Side-chain changes in a nanobody against an ArsR-type protein

The target was an ArsR-type helix-turn-helix protein from Actinomycetota, or possibly one domain of it. Its binding site was mostly helical and mixed acidic side chains with nonpolar patches.

Target sequence: MLERSRAEPARRFAALADPARLEIVTLLRDQPRCVCELRDDLGMASNLLSYHLRILREAGFVHGERRGRRIEYRLEPDALERITSDVAELAGVEVS

Starting nanobody, 119 residues: QVQLQESGGGLVQAGGSLRLSCAASGITISNYLMAWYRQTPGKQRERIAIILFRGSTTYVDSVKGRFTISRDDAKNTMYLQMNSLIPEDTAVYYCNLHQYSEAGVQDFWGRGTQVTVSS

Predicted complex (target, then binder):
Amino acid sequence: MLERSRAEPARRFAALADPARLEIVTLLRDQPRCVCELRDDLGMASNLLSYHLRILREAGFVHGERRGRRIEYRLEPDALERITSDVAELAGVEVS
Amino acid sequence: QVQLQESGGGLVQAGGSLRLSCAASGITISNYLMAWYRQTPGKQRERIAIILFRGSTTYVDSVKGRFTISRDDAKNTMYLQMNSLIPEDTAVYYCNLHQYSEAGVQDFWGRGTQVTVSS
């Protein structure tokens, strides 16, 4: 098995290394949510939420989609599977 | 000085109910997100319920439908109503207040209260 670049896994780990981003992922795992709902539910300043969503989006965890006048966020379908695979590789575990 | 004090724990038979309370002093709970956690020996502390600023609640699957988180801002107290208890609910239960800022997360924890569910 060829060794893969560590830059992409490192970016994924860094994106989850923040309590606010872990909370956002947890809420989006439950259901898609618009930006306004995330902001108001978490009591987070708009600039702070935008910053966290950008990091998550750039690491491939979430994407936003325009729904009328709102932007709805959801988890990328493969996002949690990818980081699970990253952890498995570090542990030396192969998929059977 | 901030203090969170859990109460209402104890021994209860399976199928029974308990209501946990978390009274706060030195802090105003309406300024924070509020959560309950529990921990069994040998396992990591698990968040089981959270109440968000707009009042919506989220639960882990193992307690959904049986537990209800709530708050009383006038009494500066949050609650966990626990119904249909099973032995697997045996744990130390902790209340938590937290908020997010540019500086990261600020949180406060109670000391915990033991809940034991006998078969």
């Amino acid at each position: 098995m060829l060794e893969r670049s560590r830059a992409e896994p490192a970016r994924r780990f860094a994106a989850l290394a923040d309590p606010a981003r872990l909370e956002i992922v947890t809420l989006l795992r439950d259901q898609p949510r618009c930006v306004c709902e995330l902001r108001d539910d978490l009591g987070m300043a708009s600039n702070l939420l935008s910053y966290h969503l950008r990091i998550l989006r750039e690491a491939g965890f979430v994407h936003g989609e325009r729904r009328g006048r709102r932007i709805e966020y959801r988890l990328e379908p493969d996002a949690l599977e990818r980081i699970t695979s990253d952890v498995a590789e570090l542990a030396g575990v192969e998929v059977s | 000085q901030v203090q969170l004090q859990e109460s209402g724990g104890g021994l209860v038979q399976a199928g029974g109910s308990l209501r946990l309370s978390c009274a706060a002093s030195g802090i105003t709970i309406s300024n924070y997100l509020m959560a309950w956690y529990r921990q069994t020996p040998g396992k990591q502390r698990e968040r089981i319920a959270i109440i968000l600023f707009r009042g919506s609640t989220t639960y882990v699957d193992s307690v959904k439908g049986r537990f209800t988180i709530s708050r009383d801002d006038a009494k500066n107290t949050m609650y966990l109503q626990m119904n249909s208890l099973i032995p697997e609910d045996t744990a130390v239960y902790y209340c938590n207040l937290h908020q997010y800022s540019e500086a990261g997360v600020q949180d406060f924890w109670g000391r915990g209260t033991q809940v034991t569910v006998s078969s």

Residues are numbered sequentially along each chain, without an antibody scheme. All structures and outcomes here were model predictions, and experiments might show something different.

At the start, the binder's CDR2 loop lay against target Asp40 through Gly43, and CDR1 touched target Leu42. CDR3 covered target Pro19, Ala20, Glu23 and Met44, while the binder's framework Arg47 formed a salt bridge with target Glu23. Each mutant was made from, and compared with, the best design so far, called the baseline.

1. Binder methionine 34 was changed to threonine, and phenylalanine 53 to methionine. Met34 had no lasting target contact, while Phe53 rested against target Asp41, Leu42 and Gly43, with a backbone-to-backbone hydrogen bond to Asp41. Following these substitutions, the complex was predicted to be more stable, and the mutant became the baseline. Met53 kept those contacts except Gly43, and Thr34 stayed out of the interface. Flexible methionine may have fitted better, or Thr34 may have acted indirectly.

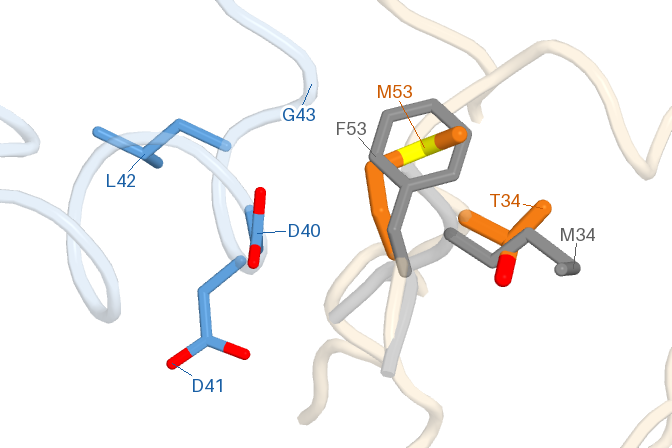
Phenylalanine 53 to methionine and methionine 34 to threonine, with old side chains gray, new ones orange, and target Asp40 through Gly43 blue. Dashes in these pictures mark polar contacts in a single prediction; the description keeps to bonds found in a majority of the models.

2. Binder leucine 33 went to serine, and tyrosine 100 to glycine. Leu33 grazed target Asp41 and Leu42. Tyr100 lay against target Pro19, Ala20, Glu23 and Met44 and hydrogen-bonded to Glu23. As a result of the substitutions, predicted affinity decreased sharply. No binding arrangement could be assigned reliably, plausibly because both smaller residues gave up nonpolar surface and glycine also lacked the hydroxyl.

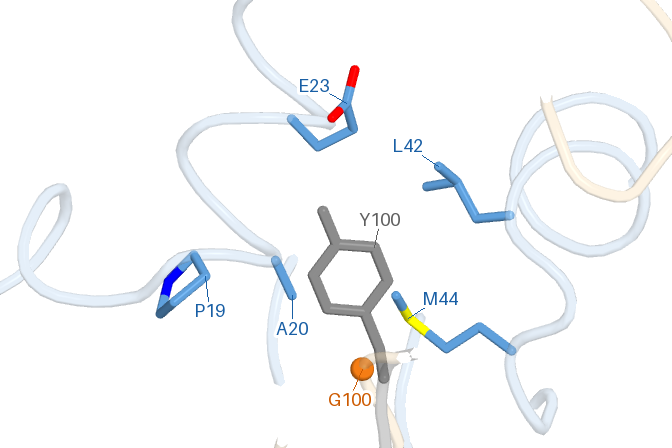
Tyrosine 100 to glycine, overlaid on the baseline pose, beside target Pro19, Ala20, Glu23 and Met44.

3. This mutant changed binder tyrosine 100 to arginine and glutamate 102 to methionine. Tyr100 occupied the patch around target Ala20 and Met44, and Glu102 brushed target Asn47 and Leu48. With these introduced, modelled affinity fell steeply. The binder's placement became uncertain. Although arginine could in principle pair with target Glu23, it probably made a poor substitute for a ring among nonpolar neighbors.

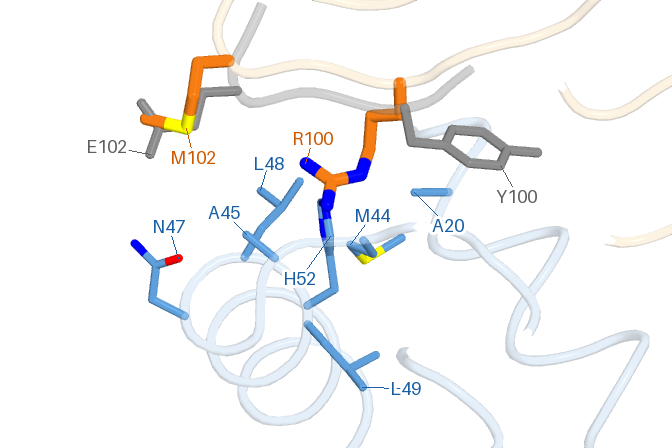
Tyrosine 100 to arginine and glutamate 102 to methionine, overlaid on the baseline pose, near target Ala20, Met44, Asn47 and Leu48.

4. Binder leucine 52 was changed to alanine, methionine 53 to tyrosine, and tyrosine 100 to phenylalanine. Leu52 and Met53 both touched target Asp41, and Tyr100 hydrogen-bonded to target Glu23. What these substitutions gave was a large decline in predicted binding. No dependable pose emerged. Phenylalanine lacks the hydroxyl for that hydrogen bond, but the smaller residue at 52 or the bulkier one at 53 could also have been responsible.

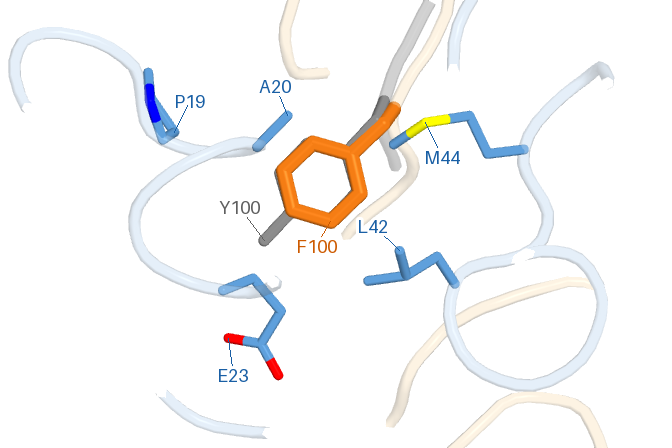
Tyrosine 100 to phenylalanine among target Pro19, Ala20, Glu23, Leu42 and Met44.

5. Binder leucine 52 went to arginine, and glutamate 102 to glutamine. Leu52 leaned on target Asp41, while Glu102 skimmed target Asn47 and Leu48. All told, the mutant was predicted to bind far more weakly. Arg52 formed a salt bridge with target Glu23 and touched target Leu27 and Asp41, and Gln102 kept the light contacts. However, binder Met53 no longer nestled against target Asp41 and Leu42, suggesting that the new charge pair came at the expense of the loop's fit.

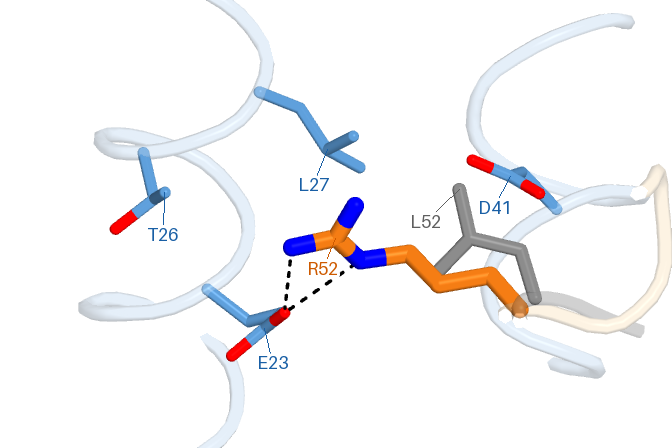
Leucine 52 to arginine near target Glu23, Thr26, Leu27 and Asp41.

6. The substitutions were binder methionine 53 to arginine and arginine 54 to asparagine. Met53 contacted target Asp41 and Leu42, and Arg54 lay along target Asp40. Following these changes, the computed complex was much less stable. Its geometry was unresolved. Shifting the positive charge by one position may have put it against nonpolar target Leu42 while withdrawing it from Asp40.

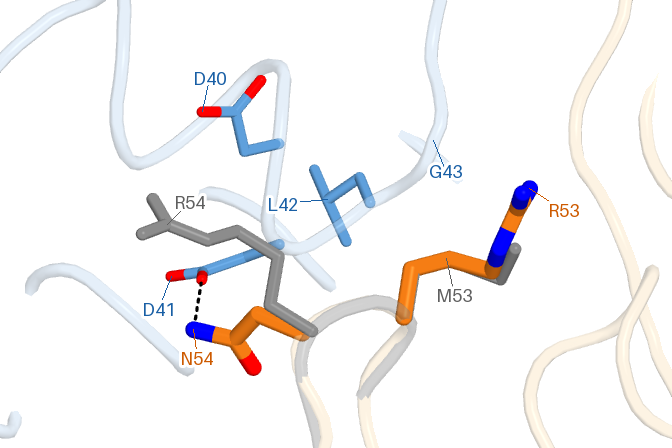
Methionine 53 to arginine and arginine 54 to asparagine beside target Asp40 through Gly43.

7. Binder threonine 58 was changed to isoleucine, and glutamine 99 to arginine. Neither original residue touched the target consistently. As a result of the substitutions, predicted affinity increased, and both entered the baseline. Ile58 lightly met target Leu27, Asp30 and Arg33, whereas Arg99 found no regular partner. Extra nonpolar surface near target Leu27 may have helped, as may added positive charge near an acidic site, but such faint contacts did not settle the cause.

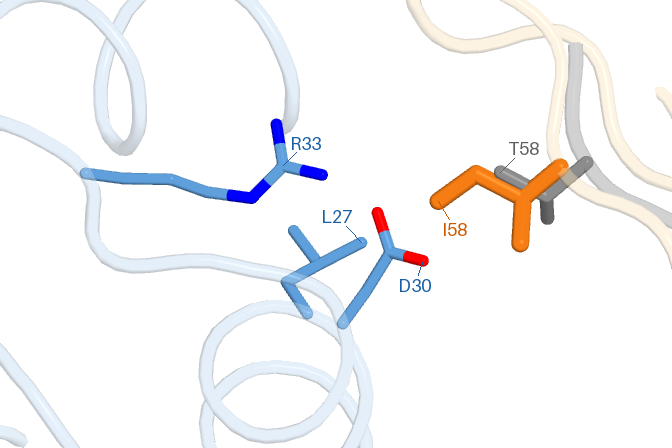
Threonine 58 to isoleucine near target Leu27, Asp30 and Arg33.

8. Binder leucine 33 went to phenylalanine, and methionine 53 to lysine. Both original side chains rested on target Leu42, and Met53 also on target Asp41. With this pair introduced, expected affinity fell a long way. The binder could not be placed with confidence. A larger ring may have crowded target Leu42, and lysine's charge may have been costly to bury beside it.

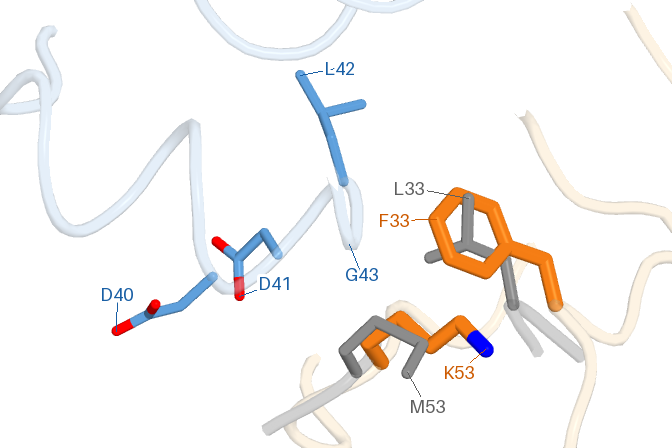
Methionine 53 to lysine and leucine 33 to phenylalanine beside target Asp40 through Gly43.

9. This mutant changed binder leucine 52 to isoleucine, tyrosine 100 to isoleucine, and glutamate 102 to aspartate. Leu52 now touched target Leu27 as well as Asp41, Tyr100 spanned target Pro19 and Met44, and Glu102 grazed target Asn47 and Leu48. Introducing them brought a steep decline in predicted binding. No reliable pose remained. Loss of the tyrosine ring and hydroxyl seemed the likeliest cause, though the more conservative substitutions could have contributed.

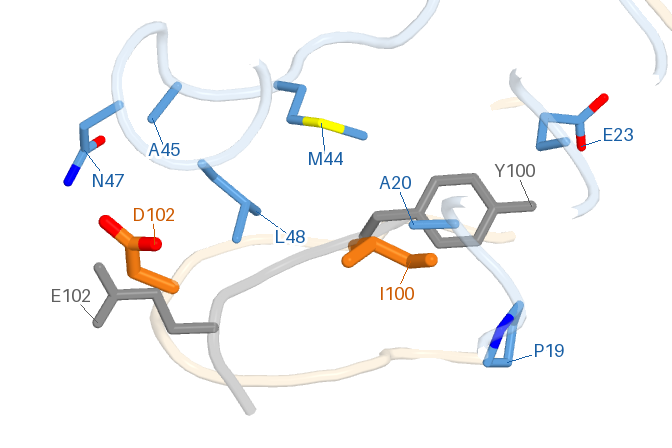
Tyrosine 100 to isoleucine and glutamate 102 to aspartate, overlaid on the baseline pose, near target Pro19, Glu23, Met44 and Asn47.

10. Binder arginine 54 was changed to histidine, and serine 101 to methionine. In this baseline Arg54 touched target Glu37 and Asp40 and formed a salt bridge with target Asp41, while Ser101 just reached target Leu48. Overall, the mutant was predicted to bind more weakly. His54 retained only the Asp40 contact, and Met101 remained marginal. Shorter, mostly neutral histidine probably served this acidic cluster less well.

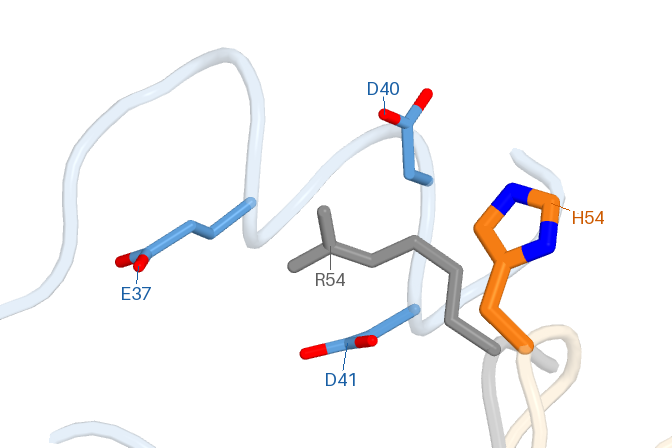
Arginine 54 to histidine beside target Glu37, Asp40 and Asp41.

11. Binder methionine 53 went to histidine, glutamate 102 to leucine, and valine 105 to leucine. Met53 sat against target Asp41 and Leu42, Glu102 brushed target Asn47 and Leu48, and Val105 met target Pro19. Following these substitutions, the modelled complex was less stable. His53 kept methionine's contacts and added target Gly43, Leu102 grazed only target Leu48, and Leu105 still met Pro19. These small differences did not clearly explain the loss.

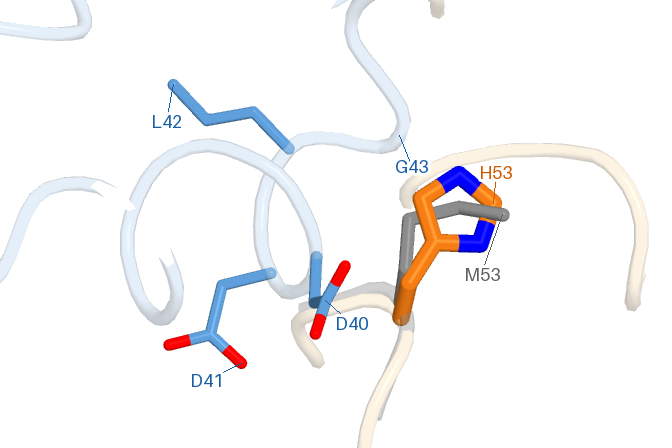
Methionine 53 to histidine beside target Asp40 through Gly43.

12. The substitutions were binder serine 56 to alanine and tyrosine 100 to threonine. Ser56 made glancing contact with target Asp41, and Tyr100 filled the patch beside target Glu23. As a result of these changes, computed affinity decreased greatly. The binding mode was left undefined. Threonine has a hydroxyl too, but was probably too short to reach target Glu23 or cover the surrounding surface.

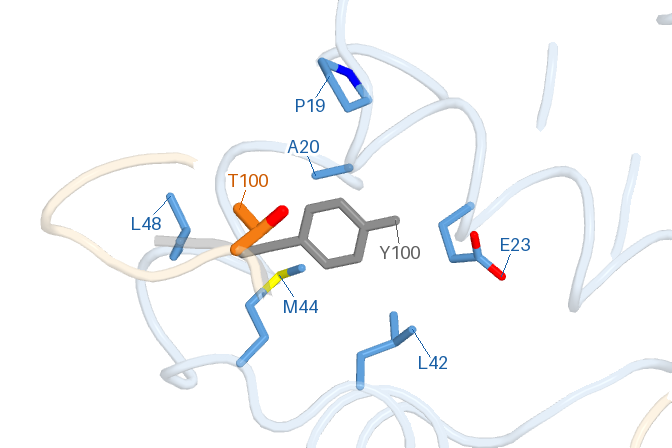
Tyrosine 100 to threonine among target Pro19, Ala20, Glu23 and Met44.

13. Binder leucine 52 was changed to proline, and methionine 53 to glutamate. Between them, the original residues covered target Leu27, Asp41 and Leu42. With these substitutions introduced, predicted affinity fell sharply. No trustworthy arrangement was found. Proline may have distorted the backbone that hydrogen-bonded to target Asp41, and glutamate may have been repelled by the nearby aspartates.

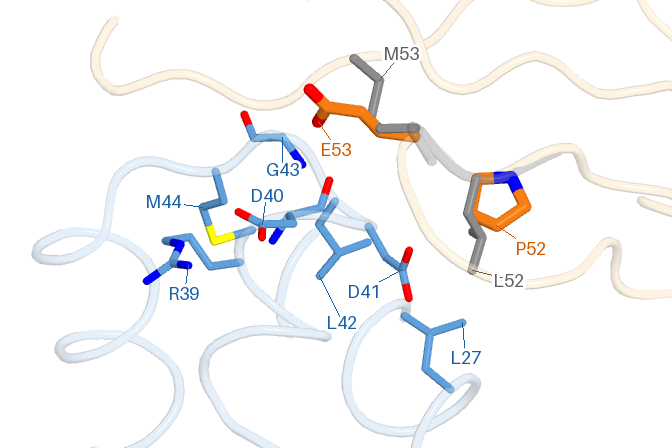
Leucine 52 to proline and methionine 53 to glutamate, overlaid on the baseline pose, near target Leu27 and Arg39 through Met44.

14. Binder leucine 52 went to glutamine, and arginine 54 to asparagine. Leu52 contacted target Leu27 and Asp41, and Arg54 engaged target Glu37, Asp40 and Asp41. What came of the pair was a large decline in expected binding. The pose was uncertain. Neutral amides presumably replaced neither leucine's nonpolar contact nor arginine's salt bridge.

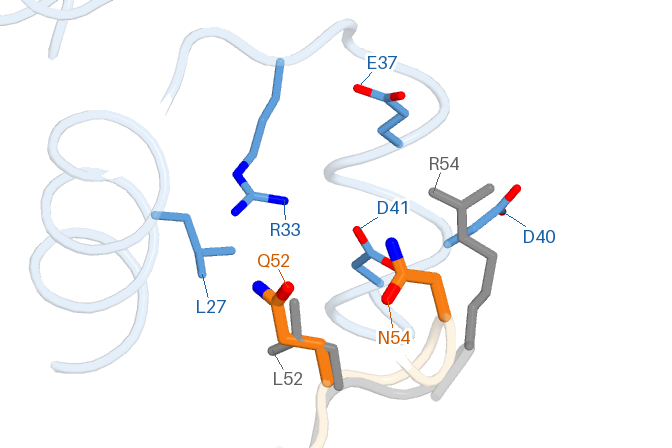
Leucine 52 to glutamine and arginine 54 to asparagine, overlaid on the baseline pose, near target Leu27, Glu37, Asp40 and Asp41.

15. This mutant returned binder isoleucine 58 to threonine and changed tyrosine 100 to valine. Ile58 skimmed target Leu27, Asp30 and Arg33, while Tyr100 lay against target Pro19, Ala20, Glu23 and Met44. All told, it was predicted to bind much more weakly. It had no well-defined placement. Valine's nonpolar character was probably not enough to stand in for tyrosine, and the reversion may have added to the loss.

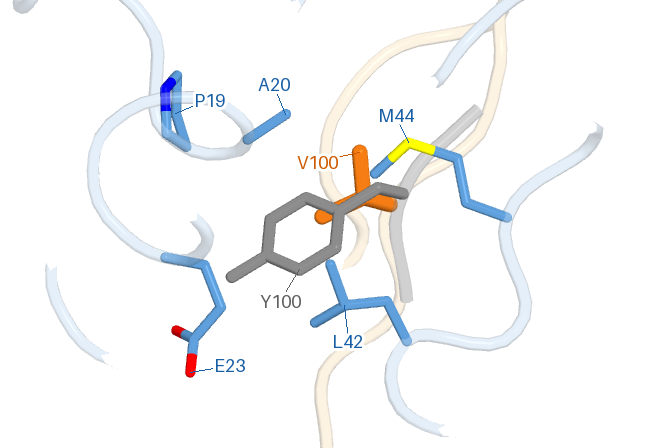
Tyrosine 100 to valine among target Pro19, Ala20, Glu23, Leu42 and Met44.

16. Binder histidine 98 was changed to arginine, valine 105 to threonine, and glutamine 106 to glutamate. His98 grazed target Glu23, Val105 rested on target Pro19, and Gln106 had no persistent contact. Following these substitutions, the complex was predicted to be more stable, and the mutant became the baseline. Contacts at the substituted positions stayed the same, but binder Glu102 gained a hydrogen bond to target Asn47. A subtle adjustment of CDR3 may have been responsible, perhaps aided by attraction between Arg98 and target Glu23.

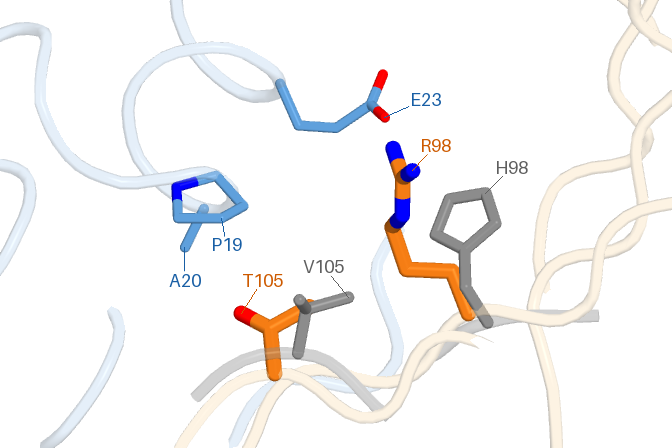
Valine 105 to threonine and histidine 98 to arginine near target Pro19, Ala20 and Glu23.

17. Binder methionine 53 went back to phenylalanine, isoleucine 58 back to threonine, and arginine 98 to alanine. Met53 lay on target Asp41 and Leu42, Ile58 brushed target Leu27, Asp30 and Arg33, and Arg98 just reached target Glu23. As a result of the substitutions, predicted affinity decreased steeply. Phe53 kept the backbone hydrogen bond and regained target Gly43, Thr58 lost target Leu27, and Ala98 had no lasting contact. Lost charge and nonpolar surface may have mattered, though these modest contact changes did not account for so large a drop.

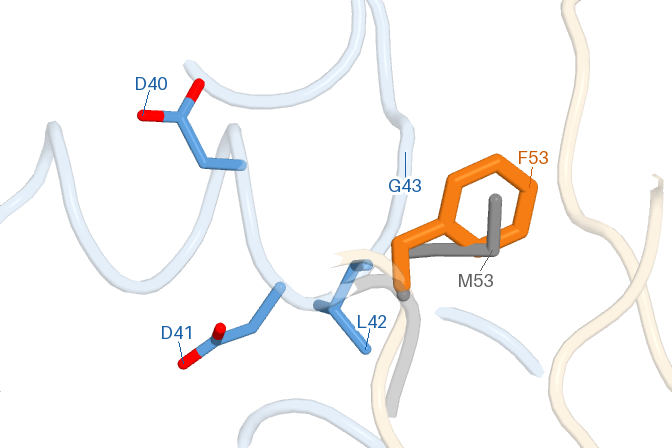
Methionine 53 to phenylalanine beside target Asp40 through Gly43.

The best design was mutant 16, which had a confidently modelled interface and was predicted to bind far better than the starting nanobody. It carried Thr34, Met53, Ile58, Arg98, Arg99, Thr105 and Glu106.

Final sequence: QVQLQESGGGLVQAGGSLRLSCAASGITISNYLTAWYRQTPGKQRERIAIILMRGSTIYVDSVKGRFTISRDDAKNTMYLQMNSLIPEDTAVYYCNLRRYSEAGTEDFWGRGTQVTVSS

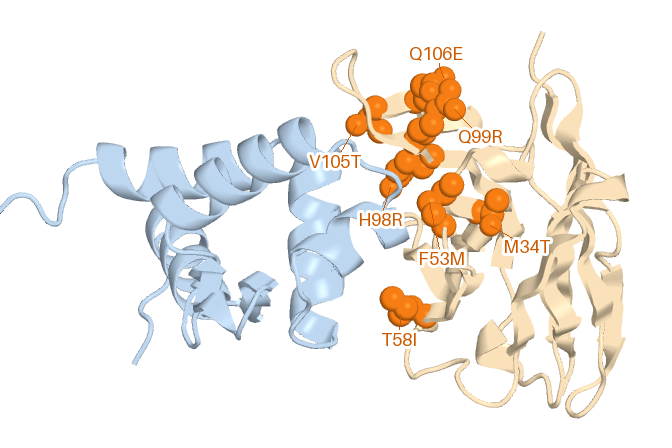
The whole final complex, with the target pale blue, the binder pale orange, and side chains that differ from the start as orange spheres.

Every mutant combined substitutions, so the preferences at individual positions remained inferences. In CDR3, the predictions favored tyrosine at binder position 100, offering a ring to target Pro19, Ala20 and Met44 and a hydroxyl to target Glu23. Around it, binder Arg47 paired with target Glu23, Glu102 hydrogen-bonded to target Asn47, and a small branched residue at 105 met target Pro19.

On the other side of the interface, the predictions favored leucines at binder positions 33 and 52, against target Leu42 and Leu27 respectively. They also favored methionine at 53, its backbone bonded to target Asp41, and arginine at 54, facing target Asp40 and Asp41. At the binder's rim, isoleucine at 58 and arginines at 98 and 99 accompanied gains.

The changes to avoid, by these predictions, were replacing binder Tyr100, Leu33 or Leu52, shortening Arg54, and putting a charge of either sign at 53. Despite the site's acidity, positive charge was favored only where it left the nonpolar contacts intact.